# Reading the interface of a minibinder against CTC_00116

The binder covers a mostly hydrophobic surface of the UPF0735 ACT domain-containing protein CTC_00116, from Bacillota. Short target strands offer their edges for backbone hydrogen bonds, and neighbouring helices add aromatic and aliphatic side chains.

Target sequence: MYIGSDFMKDKYLMINTSVLPDVFEKVIEAKELMKAGKIKEITEAVKVVGISRSTYYKYKDYVFNVSELSSNQKVIISVTLNHRPGTLSKILDKIALYKGNILTINQEIPIHNTANVNITFDISQLNIEFNRLLEEISAMDNVIKLDLIAMD

Starting minibinder, 65 residues: GPLPIPLVLVEDPRGERNWLVPEAISREELARHYGRSAIEAEPPPPSPRLRRLVERAARRLRRAR

Predicted starting complex, target first:
Amino acid sequence: MYIGSDFMKDKYLMINTSVLPDVFEKVIEAKELMKAGKIKEITEAVKVVGISRSTYYKYKDYVFNVSELSSNQKVIISVTLNHRPGTLSKILDKIALYKGNILTINQEIPIHNTANVNITFDISQLNIEFNRLLEEISAMDNVIKLDLIAMD
Amino acid sequence: GPLPIPLVLVEDPRGERNWLVPEAISREELARHYGRSAIEAEPPPPSPRLRRLVERAARRLRRAR
Repeated sequence: MYIGSDFMKDKYLMINTSVLPDVFEKVIEAKELMKAGKIKEITEAVKVVGISRSTYYKYKDYVFNVSELSSNQKVIISVTLNHRPGTLSKILDKIALYKGNILTINQEIPIHNTANVNITFDISQLNIEFNRLLEEISAMDNVIKLDLIAMD
Repeated sequence: GPLPIPLVLVEDPRGERNWLVPEAISREELARHYGRSAIEAEPPPPSPRLRRLVERAARRLRRAR
């Protein structure tokens, strides 16, 4: 299982907003106006913040306010387990212990005492590193395999 | 076009706004692409929560490309 991120190590740059183009903040402002419902249409939002529509689309997927990234962060995992009483409940308890919020659970019919379970949960409030949580679940008794299916 | 890295706007404890950027590219390349840059000293590592948020931004960028 790959446990690293796509970005190098733990090195980051912190850049004062005055050093980079003003347009980046204006793109964020336009996003926020539309998300808050103050302005419904992109053409008006870009006029209000003072950028072109083409500029907005050029940068909208490159610049983010941390606030827009902080909510509704969902993951789907697939767990293959030996079908024994209590195995699934222990997995759910571990996710909840670390403030994961369970949204859906889909268990397939067991075949040869193994079952596949898809668990969707919100990690916006997770208080452990996500890769560490996956390692802990993978290490539990009766857990054969864990796959990360999707991460929003 | 823009560099294929996310720029995440964050607020430091003093209330100043900054861009948090993964150091996947050199400071010189960043300055060349977006103009002169006075990139400050290396910041402390971001919290695990901030790392997840930057990774989320990167995933959104990759899906849009």

All structures and binding changes described here come from computational prediction, with nothing measured at the bench.

In the starting model, the binder's first strand, including L7 and L9, pairs with the backbone of target Y62, F64 and V66. Its second strand pairs with target L13 and I15 and sets binder W19 among target L20, F24, I28 and V63. The binder's third helix lies across target F64 and L69 and reaches target M151 and D152. Each step modifies the current lead, the best design so far.

## Step 1: Y34F/V54A

Y34F/V54A reduces predicted binding. In the binder's first helix, Y34 rests against target L20 and F24, while phenylalanine, lacking the hydroxyl, keeps only the L20 contact. In the third helix, the smaller A54 still touches target Y12. Elsewhere, binder P2 loses target K58 and Y59. Packing may have loosened across this face, but the pair does not reveal which substitution is responsible. The starting design remains the current lead.

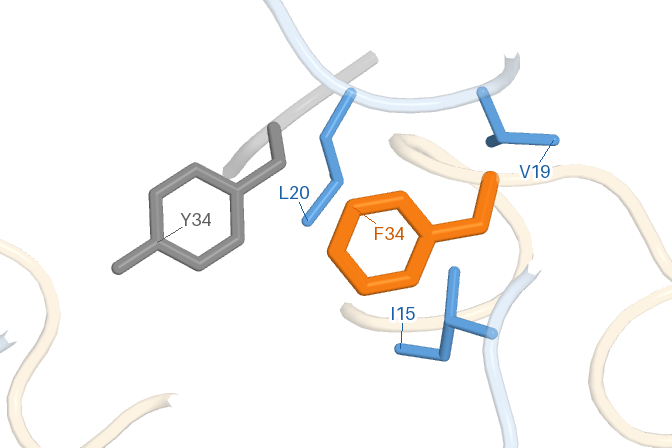
Y34F near target I15, V19 and L20, with the old binder overlaid on the new pose, the old side chain gray, the new one orange and target residues blue. The close-ups each come from a single predicted structure, whose polar contacts are dashed; some don't hold up in repeat predictions, and the text doesn't count them.

## Step 2: R59L/R63W

The predicted effect of R59L/R63W is negative. Both third-helix arginines donate hydrogen bonds to the target backbone at M151, and R59 also reaches target D152. Their replacements make nonpolar contacts instead, L59 with target F130 and M151, and W63 with target L148 through M151. Binder R56 also loses its bonds to target S71 and N72. The new packing apparently fails to repay the lost polar interactions, and the pair is dropped.

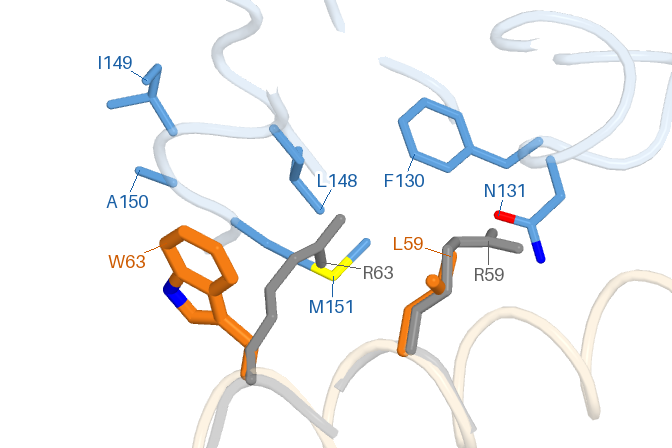
R59L/R63W near target F130 and L148 through M151, with the old binder overlaid on the new pose.

## Step 3: V8N/A57G

V8N/A57G is predicted to destabilize the complex severely. In the current lead, first-strand V8 touches target V66 and L69, and third-helix A57 sits against target F64 and L69. The variant cannot be placed reliably, so any explanation is an inference: asparagine brings a polar amide to a greasy patch, while glycine removes a contacting methyl group and tends to weaken helices. Neither is kept.

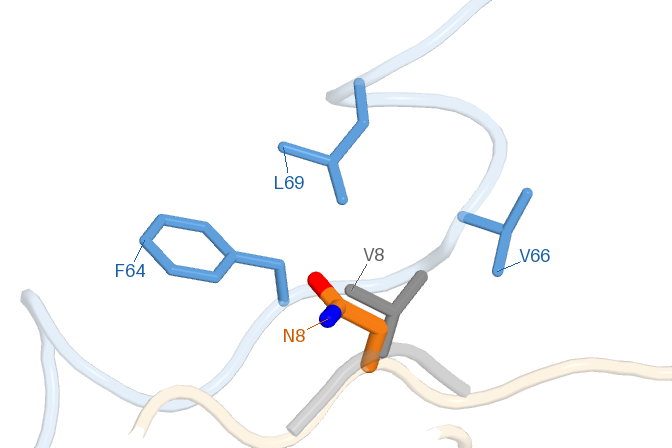
V8N beside target F64, V66 and L69.

## Step 4: A57M/R62N

With A57M/R62N, predicted binding is greatly reduced. Methionine loses the contacts that alanine makes with target F64 and L69, and binder P2 and P6 lose contacts as well. Binder position 62, further along the third helix, has no consistent partner before or after. A plausible reading is that the helix lies too close to the target to fit a long side chain at 57, although asparagine could also weaken the helix. The current lead stands.

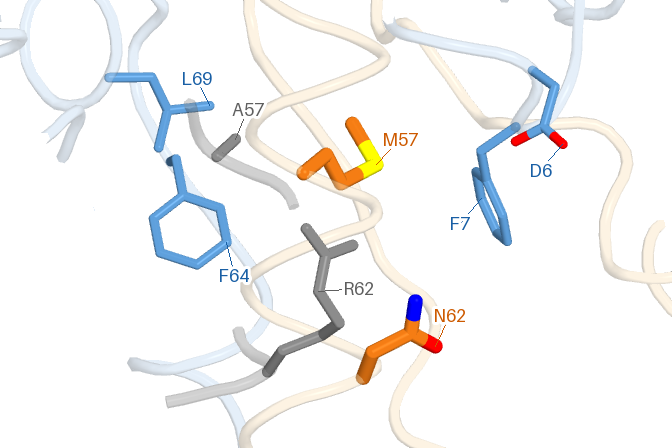
A57M/R62N with target D6, F7, F64 and L69.

## Step 5: P2Q/A57L

P2Q/A57L has a strongly negative predicted effect. In the current lead, the ring of P2, in the binder's opening loop, lies against target K58, Y59 and Y62. The variant has no dependable pose and is discarded. Glutamine may suit that aromatic patch poorly, and leucine may crowd target F64 and L69. Glycine, methionine and leucine at binder position 57 all accompany large losses, suggesting an alanine-sized space, though none is tested alone.

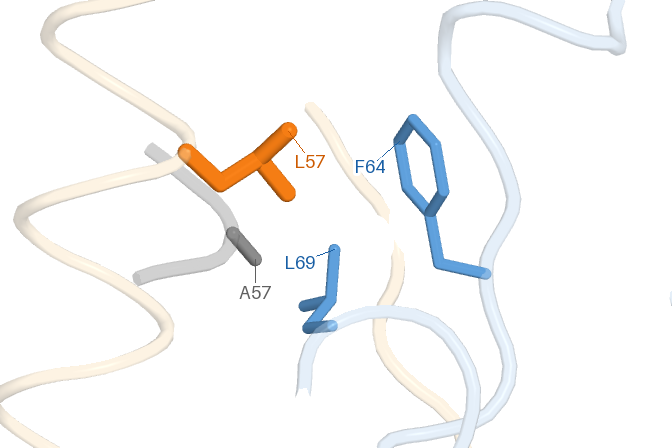
A57L beside target F64 and L69.

## Step 6: E16H/W19L

Predicted binding falls sharply with E16H/W19L. Both positions lie in the binder's second strand, where E16 makes no lasting target contact but W19 nestles among target T17, L20, F24, E25, I28 and V63. The variant's placement is too uncertain to give new contacts. Leucine probably cannot fill the space of a broad aromatic ring, although a contribution from E16H is possible. The pair is set aside.

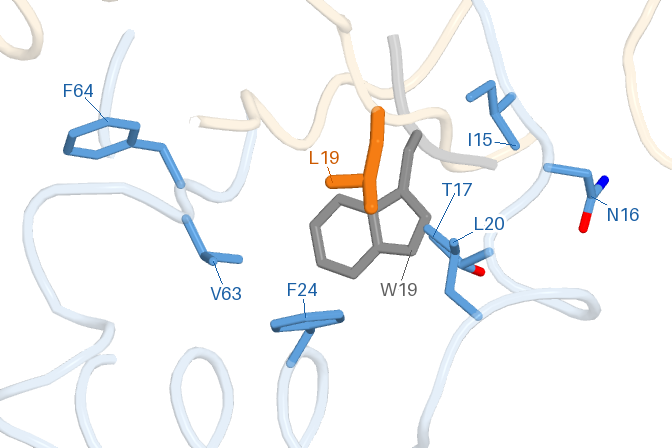
W19L among target I15, T17, L20, F24 and V63.

## Step 7: L7I/N18Y

L7I/N18Y leaves predicted binding essentially unchanged. In the first strand, isoleucine preserves the backbone pairing with target Y62 and F64 and the contact with target F24, but loses target V63. In the second strand, tyrosine stays against target M14 while giving up target I15 and a hydrogen bond to the backbone of target N16. These lost interactions seem dispensable, or are offset by small gains elsewhere. The starting design is still the current lead.

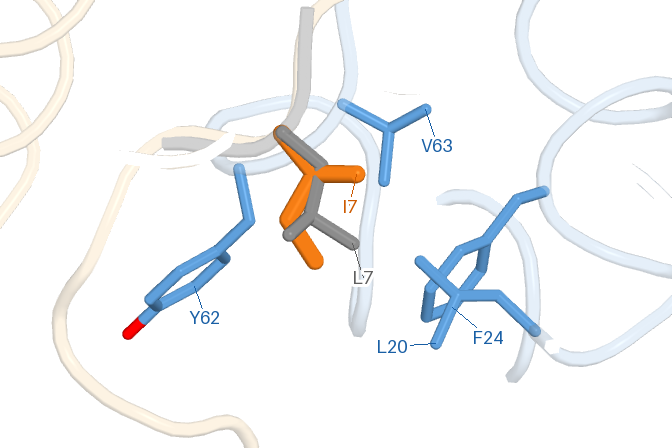
L7I near target L20, F24, Y62 and V63.

## Step 8: P44V/V54A

P44V/V54A improves predicted binding. P44, in a binder loop, has no stable hold on the target, whereas V44 forms a backbone hydrogen bond with target Y12 and lies against target Y12 and M14. Valine has the backbone NH that proline lacks and favors an extended conformation, so it may let the loop pair with the target strand. Nearby, binder A41 gains target L13 and I15.

Binder A54 keeps its contact with target Y12. Since V54A also appears in the unfavorable step 1, P44V is the likelier source of the gain, but neither is isolated. Both are carried forward in the new current lead.

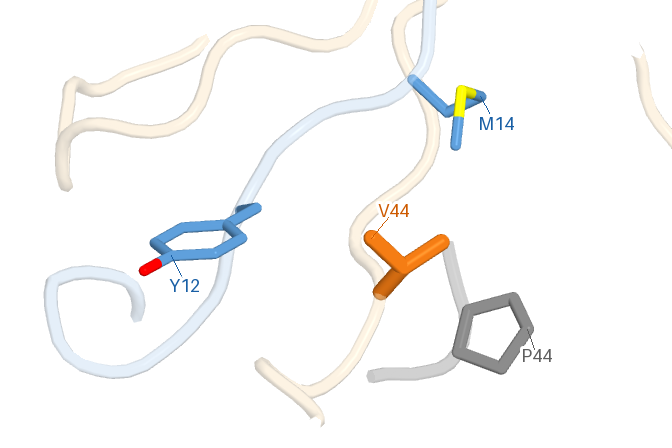
P44V beside target Y12 and M14.

## Step 9: P4E/R27H

P4E/R27H is predicted to destabilize the complex greatly. Beforehand, P4 in the opening loop only grazes target Y62, and first-helix R27 leans on target L13. Afterwards there is no trustworthy pose. Such modest contacts do not explain so large a loss, which might instead reflect a change in the binder's own shape. Neither substitution is retained.

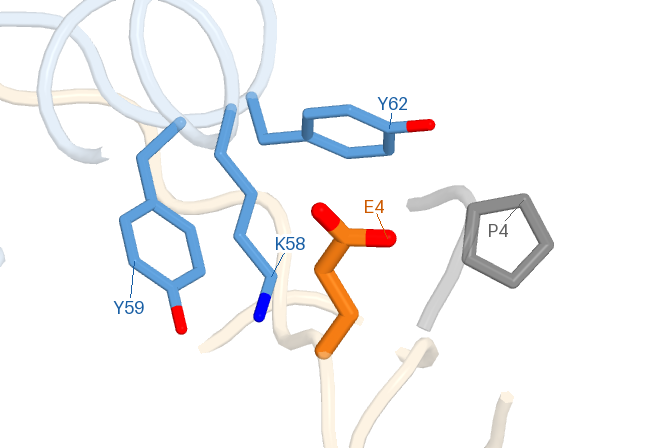
P4E near target K58, Y59 and Y62, with the variant overlaid on the earlier design's pose.

## Step 10: N18Y/A38P

The predicted effect of N18Y/A38P is neutral. Tyrosine again gives up the hydrogen bond to target N16, this time keeping contact with both target M14 and I15. Binder position 38, in the second helix, does not engage the target as either residue. Together with step 7, this suggests that the asparagine's hydrogen bond is optional. The current lead stays that of step 8.

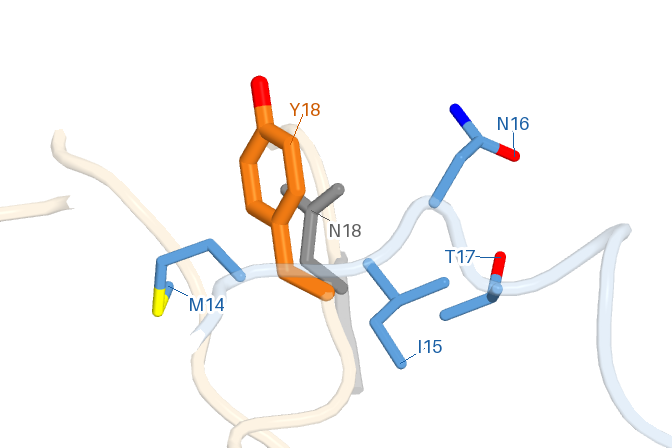
N18Y alongside target M14, I15, N16 and T17.

## Step 11: R17I/P43S

Predicted binding is about the same with R17I/P43S. Second-strand R17 makes a salt bridge with target E25 and a backbone hydrogen bond with target T17, while isoleucine merely brushes T17. In the binder loop, S43 settles against target K11, replacing proline's faint contacts with target K11, Y12 and L13. The salt bridge looks attractive but appears inessential, perhaps because water competes for the charges. The pair is not adopted.

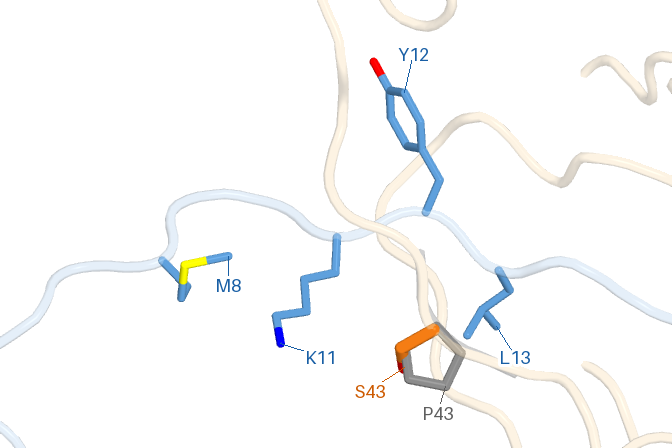
P43S near target M8, K11, Y12 and L13.

## Step 12: R17H/P46R

R17H/P46R strongly reduces predicted binding. In the current lead, R17 engages target T17 and E25, and loop residue P46 rests on target D10 and Y12. The variant yields no reliable arrangement and is dropped. Because step 11 tolerates the loss of R17, suspicion falls on exchanging the compact, rigid proline for a flexible, charged arginine. A specific problem with histidine remains possible.

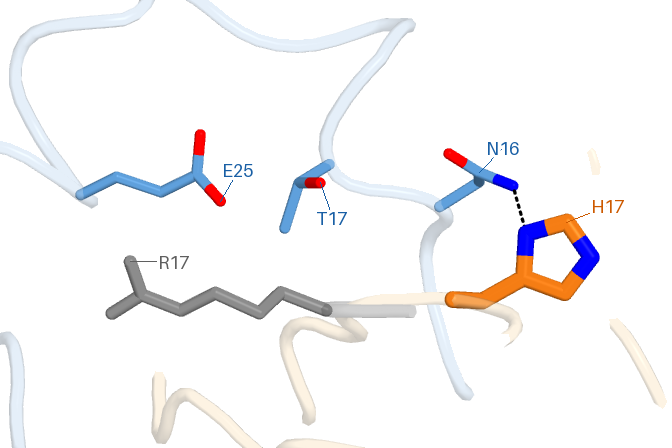
R17H near target N16, T17 and E25.

## Step 13: P45E/R52K

P45E/R52K is predicted to stabilize the complex. Binder loop position 45 has no persistent target contact in either form. Third-helix R52 hydrogen-bonds to the backbone of target I123 and L126, and lysine gives this up. Binder R51 gains a bond to the backbone of target D10, while binder L7, V8 and V10 lose some packing.

These contacts do not readily explain the gain, though replacing proline might let the loop settle more comfortably. Both substitutions join the current lead.

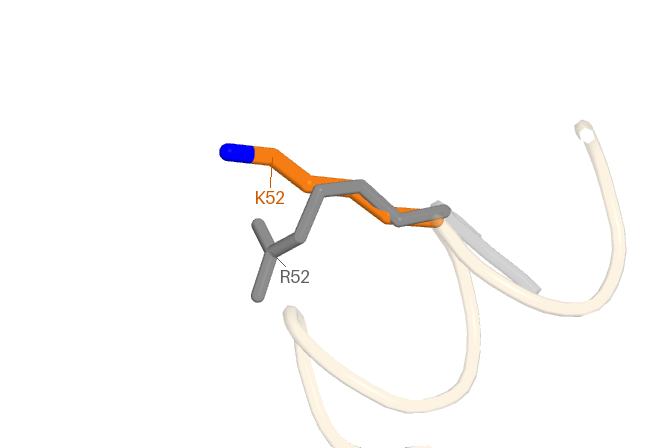
R52K, with the old binder overlaid on the new pose and no target residue near enough to draw.

## Step 14: W19F/R65L

W19F/R65L makes no appreciable difference to predicted binding. Phenylalanine keeps the backbone bond to target I15 and all of tryptophan's neighbours except target V63. The binder's last residue only skims target Y62, as arginine or leucine. Set beside W19L in step 6, this suggests that the pocket needs an aromatic ring but not specifically an indole. The current lead is unchanged.

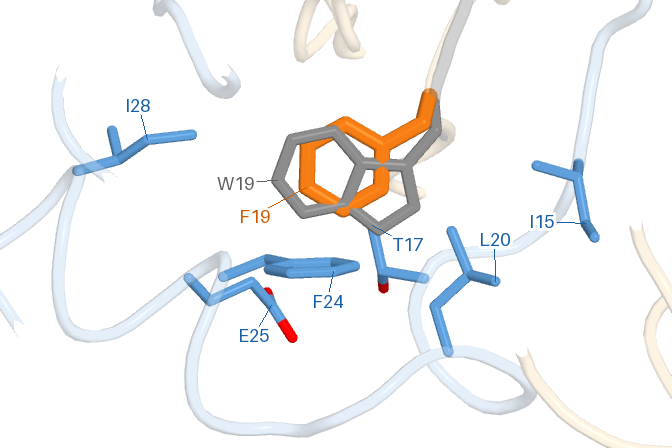
W19F among target I15, T17, L20, F24, E25 and I28, with the old binder overlaid on the new pose.

## Step 15: L20K/E23M

For L20K/E23M, the predicted effect is strongly negative. Binder L20, in the second strand, touches target Y12. Just past that strand, binder E23 pairs with the backbone of target K11 and contacts target K11 and L13. The variant has no credible placement and is not kept. Lysine may disrupt nonpolar packing, and methionine removes a negative charge near a target lysine, so either could contribute.

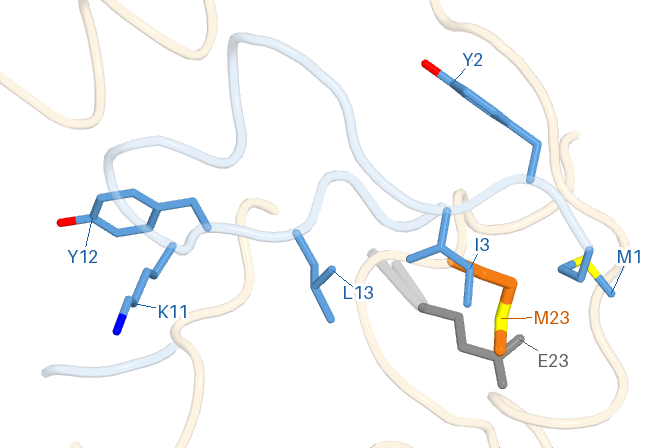
E23M near target K11, Y12 and L13 and the target's N-terminal M1, Y2 and I3.

## Step 16: E42H/R59K

Predicted binding holds roughly steady with E42H/R59K. Histidine in the binder loop preserves the backbone bond to target M14 and adds packing against it. Third-helix R59 by now has only a glancing contact with target Q73, which lysine loses. Backbone pairing can survive a change of side chain, which may explain the tolerance. Neither substitution is carried forward.

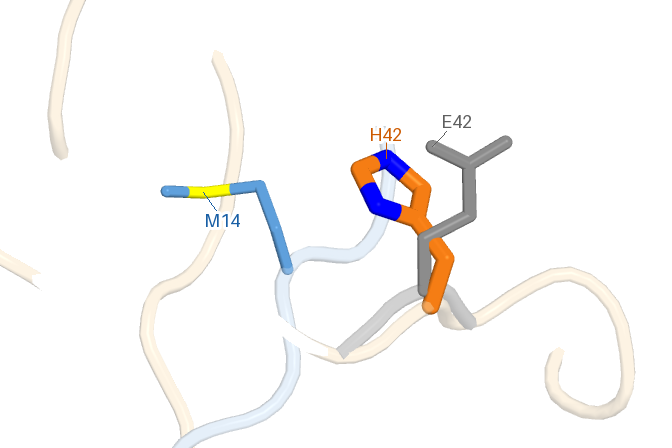
E42H beside target M14, with the old binder overlaid on the new pose.

## The resulting design

The best design is the one from step 13, carrying P44V/P45E/R52K/V54A. Its predicted binding is greatly improved over the start, and its interface is modelled with confidence.

Final sequence: GPLPIPLVLVEDPRGERNWLVPEAISREELARHYGRSAIEAEPVEPSPRLRKLAERAARRLRRAR

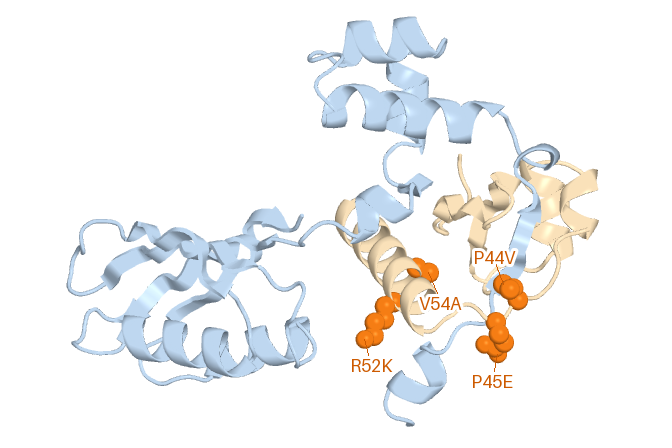
The whole final complex, with the target pale blue, the binder pale orange and the side chains of P44V/P45E/R52K/V54A as orange spheres.

## What this target wants from a binder

The predictions favor backbone pairing supported by hydrophobic packing. Binder positions 7 and 9 pair with target Y62 and F64, while binder positions 19, 21, 23, 42 and 44 pair along target K11 to I15. Since substitutions come in pairs, preferences at single positions are inferences.

On the binder, the models favor an aromatic residue at 19, either tryptophan or phenylalanine, and alanine at 57 against target F64 and L69. They prefer strand-friendly valine to proline at 44. They also support keeping nonpolar residues at 8 and 20, tyrosine at 34, and prolines at 2 and 46 against target tyrosines. E45 with K52 is favored for unclear reasons, and binder positions 17, 18, 42 and 43 have some latitude.

The predictions argue against glycine or bulky residues at binder position 57, leucine at 19, polar groups in the hydrophobic contacts, and hydrophobic replacement of both R59 and R63. They also warn against assuming that lightly contacting residues, such as binder P4 and R27, are free to change.